Antibody variants against the acyl-CoA thioesterase YigI

The antibody Fv studied here covers a patch of the medium/long-chain acyl-CoA thioesterase YigI from Bacillales. That surface runs from a helix rich in charged side chains, across a short helical segment, to neighbouring strands and loops.

Target sequence: MNDTKVQYLENVRQDFETSPFWTFAGLQTQKLEEGSVELYLPYRKEYDNVRGTIHGGIYMSVLDTTMGMLCRSLGSDDVMTIQMATQFLKPVKEEAVYSRASVINRSRSTALVEAKLFNEKDEMVAHCTATFKLK

Starting antibody: VH: EVQLVQSGAEVKKPGSSVKVSCKASGGTFSSYAYSWVRQAPGQGLEWMGAIIPRVGYTNYAQKFQGRVTITADESTSTAYMELSSLRSEDTAVYYCARGRAPTYAILYWGQGTLVTVSS VL: NFMLTQPHSVSESPGKTVTISCTRSSGSIKRYYVQWYQQRPGSAPTTVIYENSKRPSGVPDRFSGSIDSSSNSASLTISGLKTEDEADYYCQSLDNSFRYAVFGGGTKLTVL

Predicted complex (target, then binder):
């Protein structure tokens, strides 16, 4: 990986990791490479819905962040979520989750991407497809 | 070049407060986390807390909650740690440290500031 | 409350290799980046490893870091030991909620 690409990915990581939402949510980058992103979210009680399981909005927040970071890793200076479609497959109670994202299809100005969320037993708990605007 | 330069040694009486400064040079000040770490004589390193100036977010170790205040001044590129209600057990070298925001991974250390609390 | 446990002391001869362990009491080591700091007597600490295995600029490649999920531990390995490597070494990581930094108790390395 040449120095320009290494510096670009480091800038992407810094942009996300110093943002207010990242700090609020408590995310950690596990992997950031061109076209390959994995994030980890340790459990906090504040994520719970009224039933004591992790709120669906937290699922979507992790998935969206992972896919946004993925789109930035491809070289776009700015990215925006246009649409997300999320399937909530399993509840999560009092445990961490991790996410992975990949590109389904890309054009000059848009990307169709997917992300998956897993529990600590490596079971998929959510699947998401999304469209991102690329600048 | 990155440098963290701390204020000089202090001698304090029990019950008083101390405020240690840490002037950073090199890089964009707000892009990092600034931790405060102390070391009592003959003891190990002890994390006191940190600030992320870009968002104003602070975390304090539970042991120091209520006695420590960590602040930052972007206009002077300076972080501060104030410890109140000092006791003899607070005699230590106090280090400021700069590193990555989400992991508090320290990359650069200040020279340390000796604070002596004596009756 | 989790702990990072280090051996109190280790020793080895010049030119040899030493490994210093750091065992995490709860949470998986692979999820929580580990840093390593060197502190010579009378001096401020310096960073020798961050994010498990990365070296800051100026740190020689005879310093290396690794993690082992099976023992839930991190290791600092120093090859080609020099007398100047005699120091205290501290590991550091985050607590399980990513809110608080925690240091290990430190390991005194003696080079004989």
């Amino acid at each position: 990986m040449n120095d320009t690409k290494v510096q670009y990915l480091e800038n992407v990581r810094q942009d996300f990791e110093t943002s207010p939402f990242w700090t609020f949510a408590g995310l950690q980058t596990q992997k950031l490479e061109e076209g390959s992103v994995e994030l980890y979210l340790p459990y906090r009680k504040e994520y719970d819905n009224v039933r004591g399981t992790i709120h669906g909005g937290i699922y979507m927040s992790v998935l969206d962040t992972t896919m946004g970071m993925l789109c930035r890793s491809l070289g776009s200076d700015d990215v925006m979520t246009i649409q997300m479609a999320t399937q909530f497959l399993k509840p999560v109670k009092e445990e961490a989750v991790y996410s992975r994202a990949s590109v389904i299809n890309r054009s000059r100005s848009t990307a169709l991407v997917e992300a998956k969320l897993f529990n600590e037993k490596d079971e998929m708990v959510a699947h998401c497809t999304a469209t991102f605007k690329l600048k | 070049e990155v440098q963290l330069v701390q204020s000089g040694a202090e001698v304090k009486k029990p019950g008083s407060s101390v405020k240690v400064s840490c002037k950073a040079s090199g890089g964009t000040f707000s892009s990092y986390a600034y931790s405060w770490v102390r070391q009592a004589p003959g003891q190990g390193l002890e994390w006191m807390g940190a600030i992320i100036p870009r968002v104003g977010y602070t975390n304090y170790a539970q042991k120091f909650q209520g006695r420590v205040t960590i602040t930052a001044d972007e206009s002077t590129s300076t972080a501060y740690m104030e410890l109140s209600s000092l006791r003899s057990e607070d005699t230590a070298v106090y280090y400021c440290a700069r590193g990555r925001a989400p992991t508090y991974a320290i990359l650069y250390w200040g020279q340390g500031t000796l604070v002596t609390v004596s009756s | 409350n989790f702990m990072l446990t280090q051996p109190h002391s280790v020793s080895e001869s010049p030119g040899k290799t030493v490994t210093i362990s750091c065992t995490r009491s709860s949470g998986s080591i692979k999820r929580y980046y580990v840093q390593w700091y060197q502190q010579r007597p009378g001096s401020a600490p310096t960073t020798v490893i961050y994010e498990n295995s990365k070296r800051p600029s100026g740190v020689p490649d005879r310093f290396s870091g690794s993690i082992d999920s099976s023992s839930n531990s991190a290791s600092l390995t120093i090859s080609g030991l020099k007398t100047e490597d005699e120091a205290d070494y501290y590991c550091q990581s985050l607590d399980n909620s990513f809110r608080y930094a925690v240091f290990g108790g430190g390991t005194k390395l003696t080079v004989l």

All structures and binding outcomes below are computed by a model, and none is measured in the laboratory. Antibody residues are marked VH or VL and numbered sequentially along each chain, without an antibody numbering scheme. Each variant is made from the parent sequence, meaning the best design so far, and is compared with it.

1. The change is VH valine 55 to isoleucine, and the prediction is that binding is sharply down. In the parent, this CDR-H2 valine rests against target Pro20. Isoleucine adds only one carbon, yet the model can no longer place the antibody with confidence. The site may have little spare room, although no reliable structure shows a clash. VH Val55 stays.

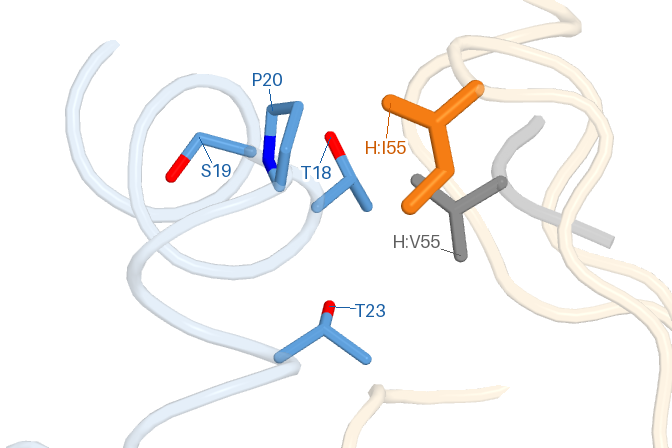
VH valine 55 to isoleucine, with the old side chain in gray, the new one in orange, and target Thr18, Ser19, Pro20 and Thr23 in blue. In every panel, a dashed line is a polar contact in that particular model; a bond that most other predictions lack is treated as absent in the text.

2. On changing VL phenylalanine 98 to glutamate, predicted affinity falls steeply. The CDR-L3 ring lies against target Leu27, Gln28, Tyr40 and Pro42, whereas the variant has no dependable binding geometry. A carboxylate is costly to remove from water, and this largely nonpolar patch probably offers little in return. The parent sequence stands.

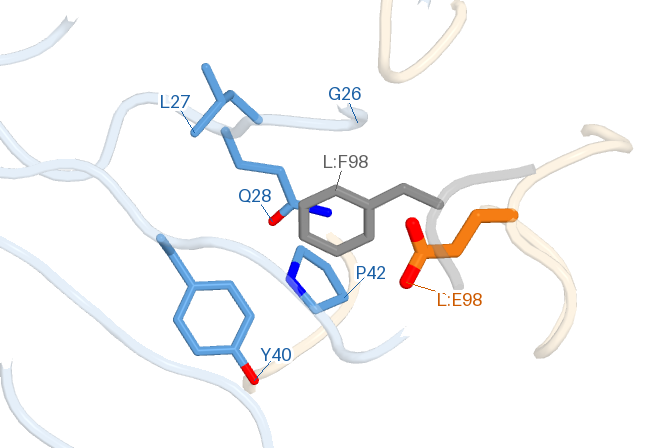
VL phenylalanine 98 to glutamate, near target Leu27, Gln28, Tyr40 and Pro42.

3. The VH isoleucine 52 to glutamate variant is one to drop, as it is expected to bind far worse. The CDR-H2 isoleucine only grazes target Thr23, and with glutamate the placement of the antibody becomes uncertain. So light a contact does not explain the loss. One possibility is that the loop needs a nonpolar residue here to hold its shape.

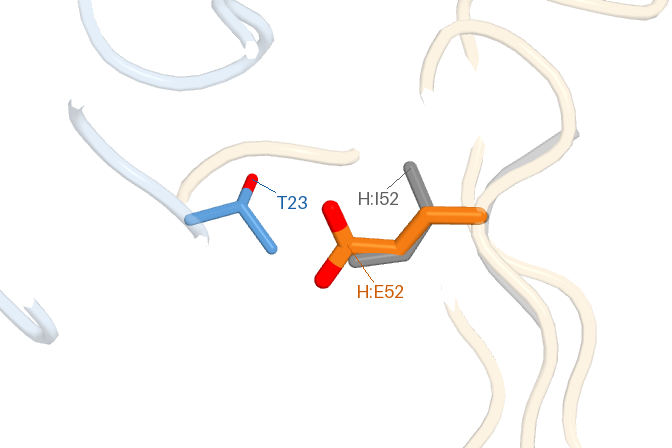
VH isoleucine 52 to glutamate beside target Thr23, with the variant laid onto the parent's pose.

4. With VH serine 31 to lysine and VL serine 97 to glutamate, the antibody is predicted to hold the target much more firmly. VH Ser31, in CDR-H1, only brushes target Gln14 and Thr18. The longer lysine forms a salt bridge with target Asp15 and lies along Gln14, to which its backbone hydrogen bonds. VH Arg54 also gains a hydrogen bond to the backbone of target Asp15. In CDR-L3, VL Ser97 bonds through its backbone to target Arg44, while the glutamate makes no consistent contact. The contacts suggest a role for the lysine, but neither change is tested alone. Both enter the parent sequence.

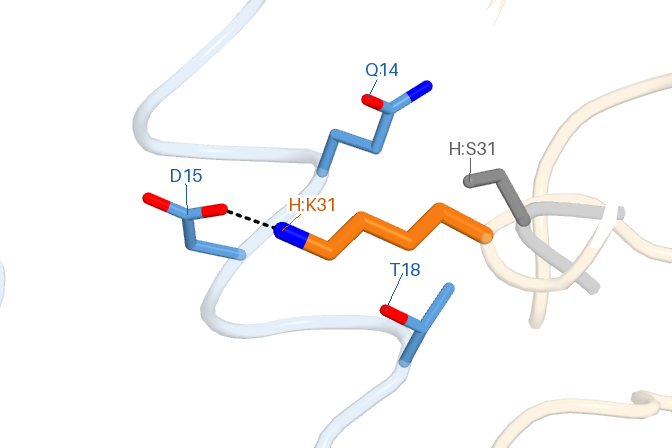
VH serine 31 to lysine, near target Gln14, Asp15 and Thr18.

5. For VL arginine 99 to aspartate, the computed call is that binding is far down. In the current parent, this CDR-L3 arginine sits close to target Arg44, so an acid might seem to turn repulsion into attraction. Instead, the model finds no trustworthy arrangement for the complex. Aspartate may be too short, or may be repelled by target Glu46, the arginine's partner in the starting design. The change is discarded.

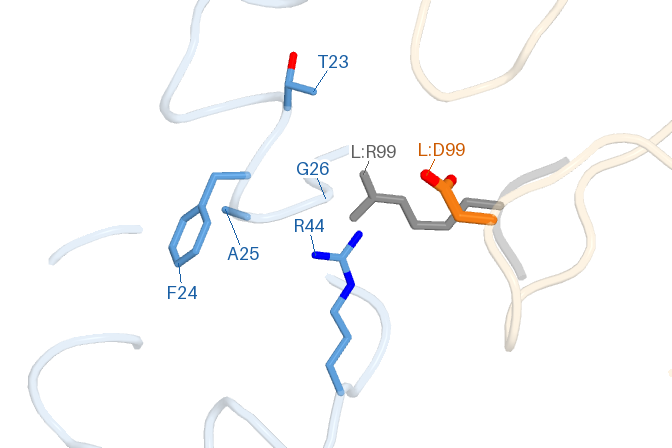
VL arginine 99 to aspartate, near target Thr23, Phe24 and Arg44.

6. When VL phenylalanine 98 changes to glycine, modelled affinity goes up. The ring has no stable contact in the current parent, despite its packing in the starting design. Glycine makes a backbone hydrogen bond to target Arg44. With no side chain, it can adopt unusual backbone angles, which may let CDR-L3 settle against the target loop. VL Gly98 is carried forward.

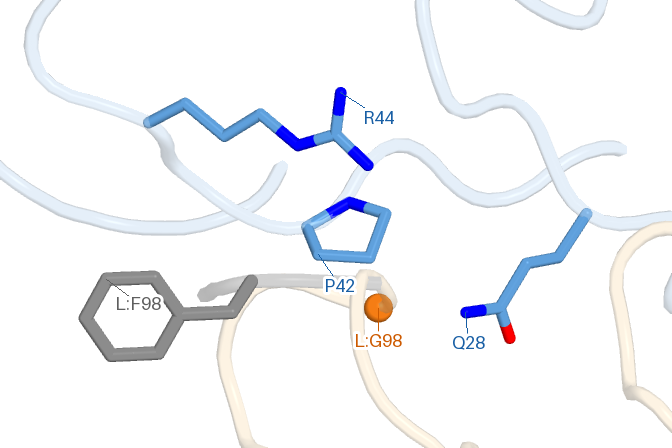
VL phenylalanine 98 to glycine near target Gln28, Pro42 and Arg44, with the old antibody laid onto the new pose.

7. The VL serine 28 to arginine variant is a keeper, predicted to bind better. The CDR-L1 serine has no regular partner on the target, whereas arginine lies against target Glu120 and forms a salt bridge with it. Length and positive charge plausibly combine to extend the interface. Elsewhere, VH Tyr32 gains a hydrogen bond to target Gln14. This variant becomes the parent sequence.

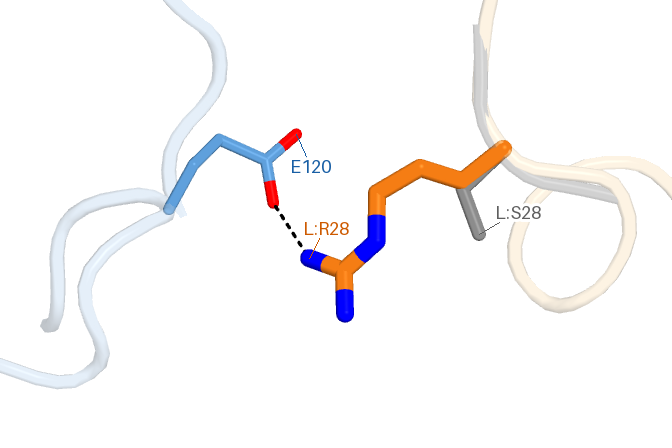
VL serine 28 to arginine, beside target Glu120.

8. With VL glycine 98 to lysine, the modelled antibody holds the target far less firmly. The backbone bond to target Arg44 disappears, and lysine finds no lasting partner. VL Asn96 now touches target Pro42, and VL Arg99 bonds to the target backbone at Thr23 and Phe24. Meanwhile, VH Pro102 leaves target Glu17 and Gln28, and VL Arg31 loses its backbone bond to target Gln30. The interface appears to shift, so the new contacts need not signal a better fit. Glycine is retained.

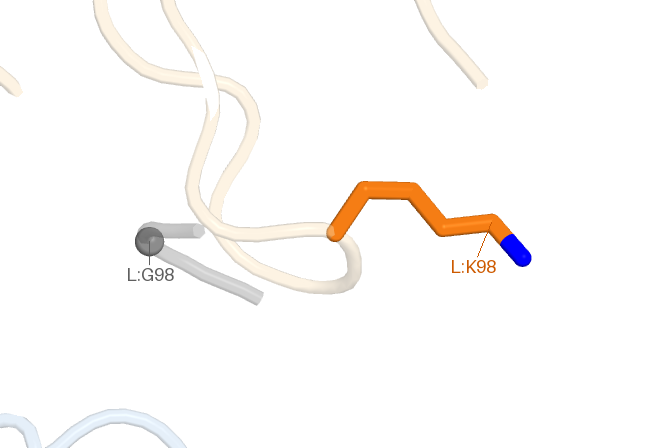
VL glycine 98 to lysine, with the old antibody laid onto the new pose and no target residue close enough to draw.

9. The prediction for VL arginine 99 to phenylalanine is that binding is down. In this parent, the arginine lies against target Arg44 and forms a salt bridge with Glu46. Phenylalanine keeps the packing and removes the like charge, but gives up the bridge. VL Glu97 and Gly98 also lose contacts with target Arg44, as does VH Pro102 with target Gln28. These losses seem to outweigh any relief from repulsion, and the arginine stays.

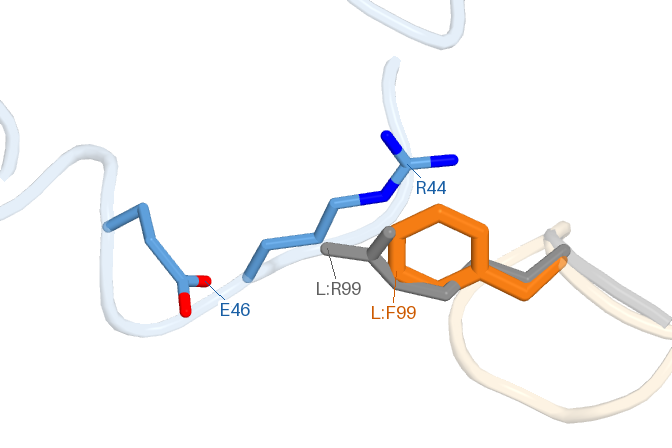
VL arginine 99 to phenylalanine, near target Arg44 and Glu46.

10. Under the change of VH arginine 54 to asparagine, predicted affinity holds about steady. The CDR-H2 arginine hydrogen bonds to target Thr18 and the Asp15 backbone, and rests on Thr18 and Ser19. Asparagine bonds to the Thr18 backbone instead, while VH Lys31 gains packing on that threonine. The new contacts may offset the old ones. The parent sequence is unchanged.

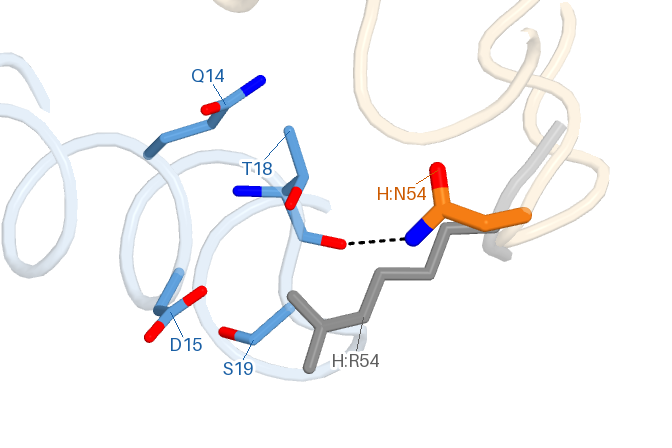
VH arginine 54 to asparagine, near target Gln14, Asp15, Thr18 and Ser19.

11. The VH isoleucine 52 to valine variant shows no clear gain or loss in computed binding. Isoleucine by now touches both Thr18 and Thr23 of the target, and the shorter valine reaches only Thr18. Together with the glutamate result, this suggests that nonpolar character matters more here than exact size. Isoleucine remains.

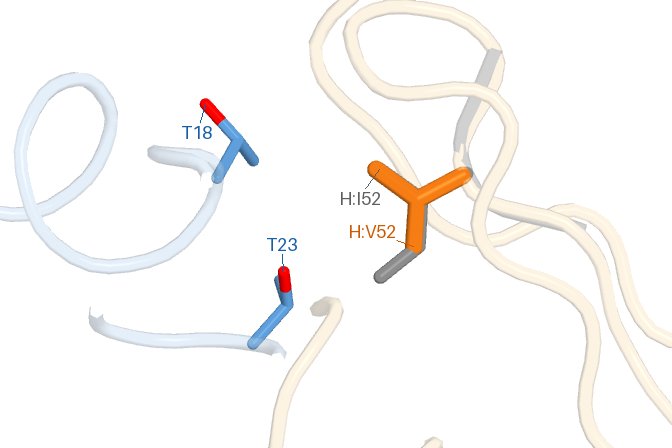
VH isoleucine 52 to valine, near target Thr18 and Thr23.

12. With VL glutamate 97 to aspartate and VL arginine 99 to lysine, the antibody is expected to hold the target less firmly. Aspartate keeps the backbone bond that the parent's glutamate now makes to target Arg44, but loses the packing against it. Lysine still touches Arg44 but does not bridge to target Glu46. The VL Gly98 bond to Arg44 and the VH Pro102 contact with target Gln28 also go. Conserving charge is apparently not enough, though the two effects cannot be separated. Neither change is kept.

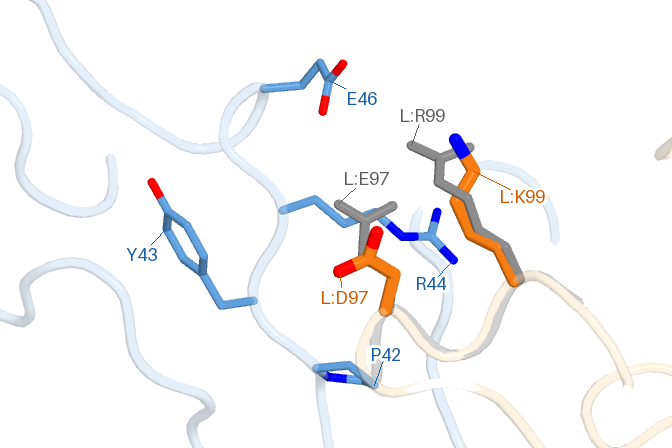
VL glutamate 97 to aspartate and VL arginine 99 to lysine, near target Pro42, Tyr43, Arg44 and Glu46.

13. For VL lysine 54 to glutamine, the call is that predicted binding is essentially flat. The CDR-L2 lysine sits near the like charge of target Arg13, and glutamine makes no persistent contact. The repulsion may be weak to begin with, perhaps because VL Glu51 already pairs with that arginine. The parent keeps its lysine.

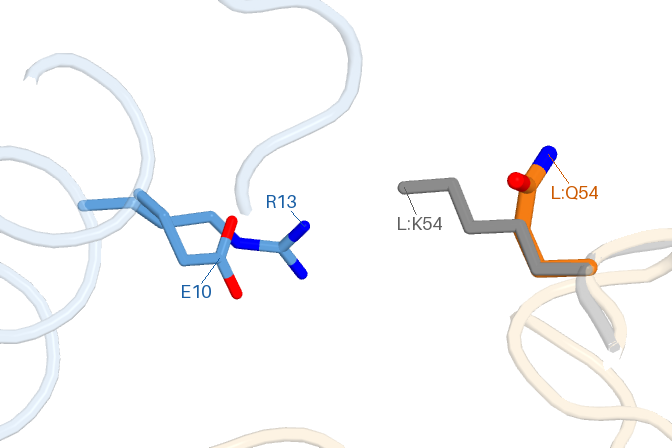
VL lysine 54 to glutamine, near target Glu10 and Arg13.

14. When VH arginine 54 to asparagine is combined with VL arginine 99 to tyrosine, computed affinity goes down. Asparagine again trades the arginine's contacts for a bond to the backbone of target Thr18. Tyrosine rests on target Arg44 but cannot form the salt bridge with Glu46. Since the VH change is roughly neutral alone, the tyrosine is the likelier cause. The pair is set aside.

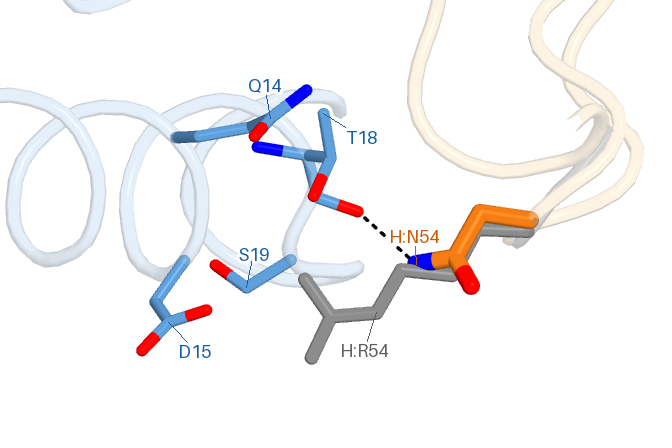
VH arginine 54 to asparagine in the paired variant, near target Gln14, Asp15, Thr18 and Ser19.

15. The VH proline 102 to glycine variant is predicted to bind about as well as its parent. The CDR-H3 proline sits against target Glu17 and Gln28, while glycine only skims those residues and Trp22. The ring's packing and rigidity therefore seem to contribute little. Proline is kept.

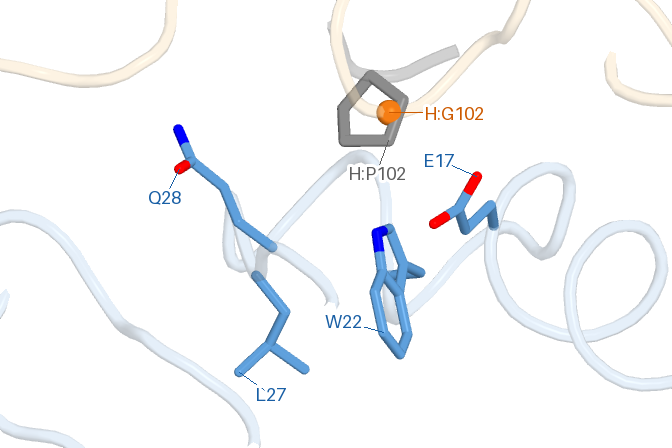
VH proline 102 to glycine, near target Glu17, Trp22, Leu27 and Gln28.

The best design overall is variant 7, which is predicted to bind far better than the start and has a confidently modelled interface. It carries VH serine 31 to lysine, VL serine 28 to arginine, VL serine 97 to glutamate and VL phenylalanine 98 to glycine.

Final antibody: VH: EVQLVQSGAEVKKPGSSVKVSCKASGGTFSKYAYSWVRQAPGQGLEWMGAIIPRVGYTNYAQKFQGRVTITADESTSTAYMELSSLRSEDTAVYYCARGRAPTYAILYWGQGTLVTVSS VL: NFMLTQPHSVSESPGKTVTISCTRSSGRIKRYYVQWYQQRPGSAPTTVIYENSKRPSGVPDRFSGSIDSSSNSASLTISGLKTEDEADYYCQSLDNEGRYAVFGGGTKLTVL

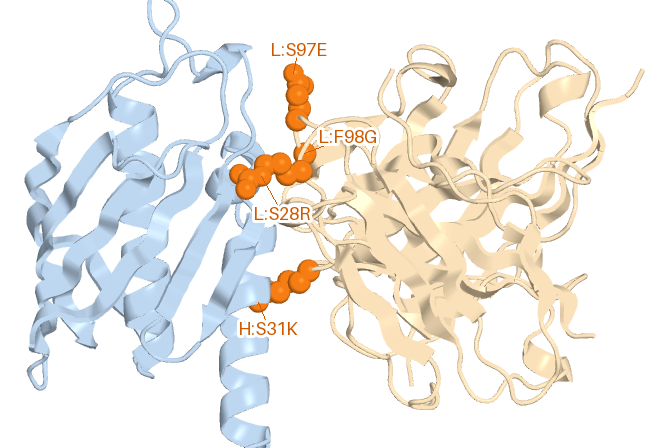
The final complex, with the target in pale blue, the antibody in pale orange and the side chains that differ from the start as orange spheres.

Against YigI, the predictions favor long, positive side chains that reach the target's acids: VL Arg28 for Glu120, VL Arg99 for Glu46 and, on the evidence of a paired change, VH Lys31 for Asp15. They also favor glycine at VL 98, whose backbone joins that of VL Glu97 in bonding to target Arg44. Around target Thr18, Pro20 and Thr23, compact nonpolar residues are preferred, with valine at VH 55 and isoleucine or valine at VH 52.

The modelled interface also includes salt bridges from VH Arg100 to target Glu10 and Glu17, from VL Arg31 to target Glu38, and from VL Glu51 to target Arg13, though no variant tests them. VH 54, VH 102 and VL 54 each tolerate the replacement tried. The predictions argue against glutamate at VH 52, the extra bulk of isoleucine at VH 55, a charge of either sign at VL 98, and replacing VL Arg99 merely because it lies beside another arginine.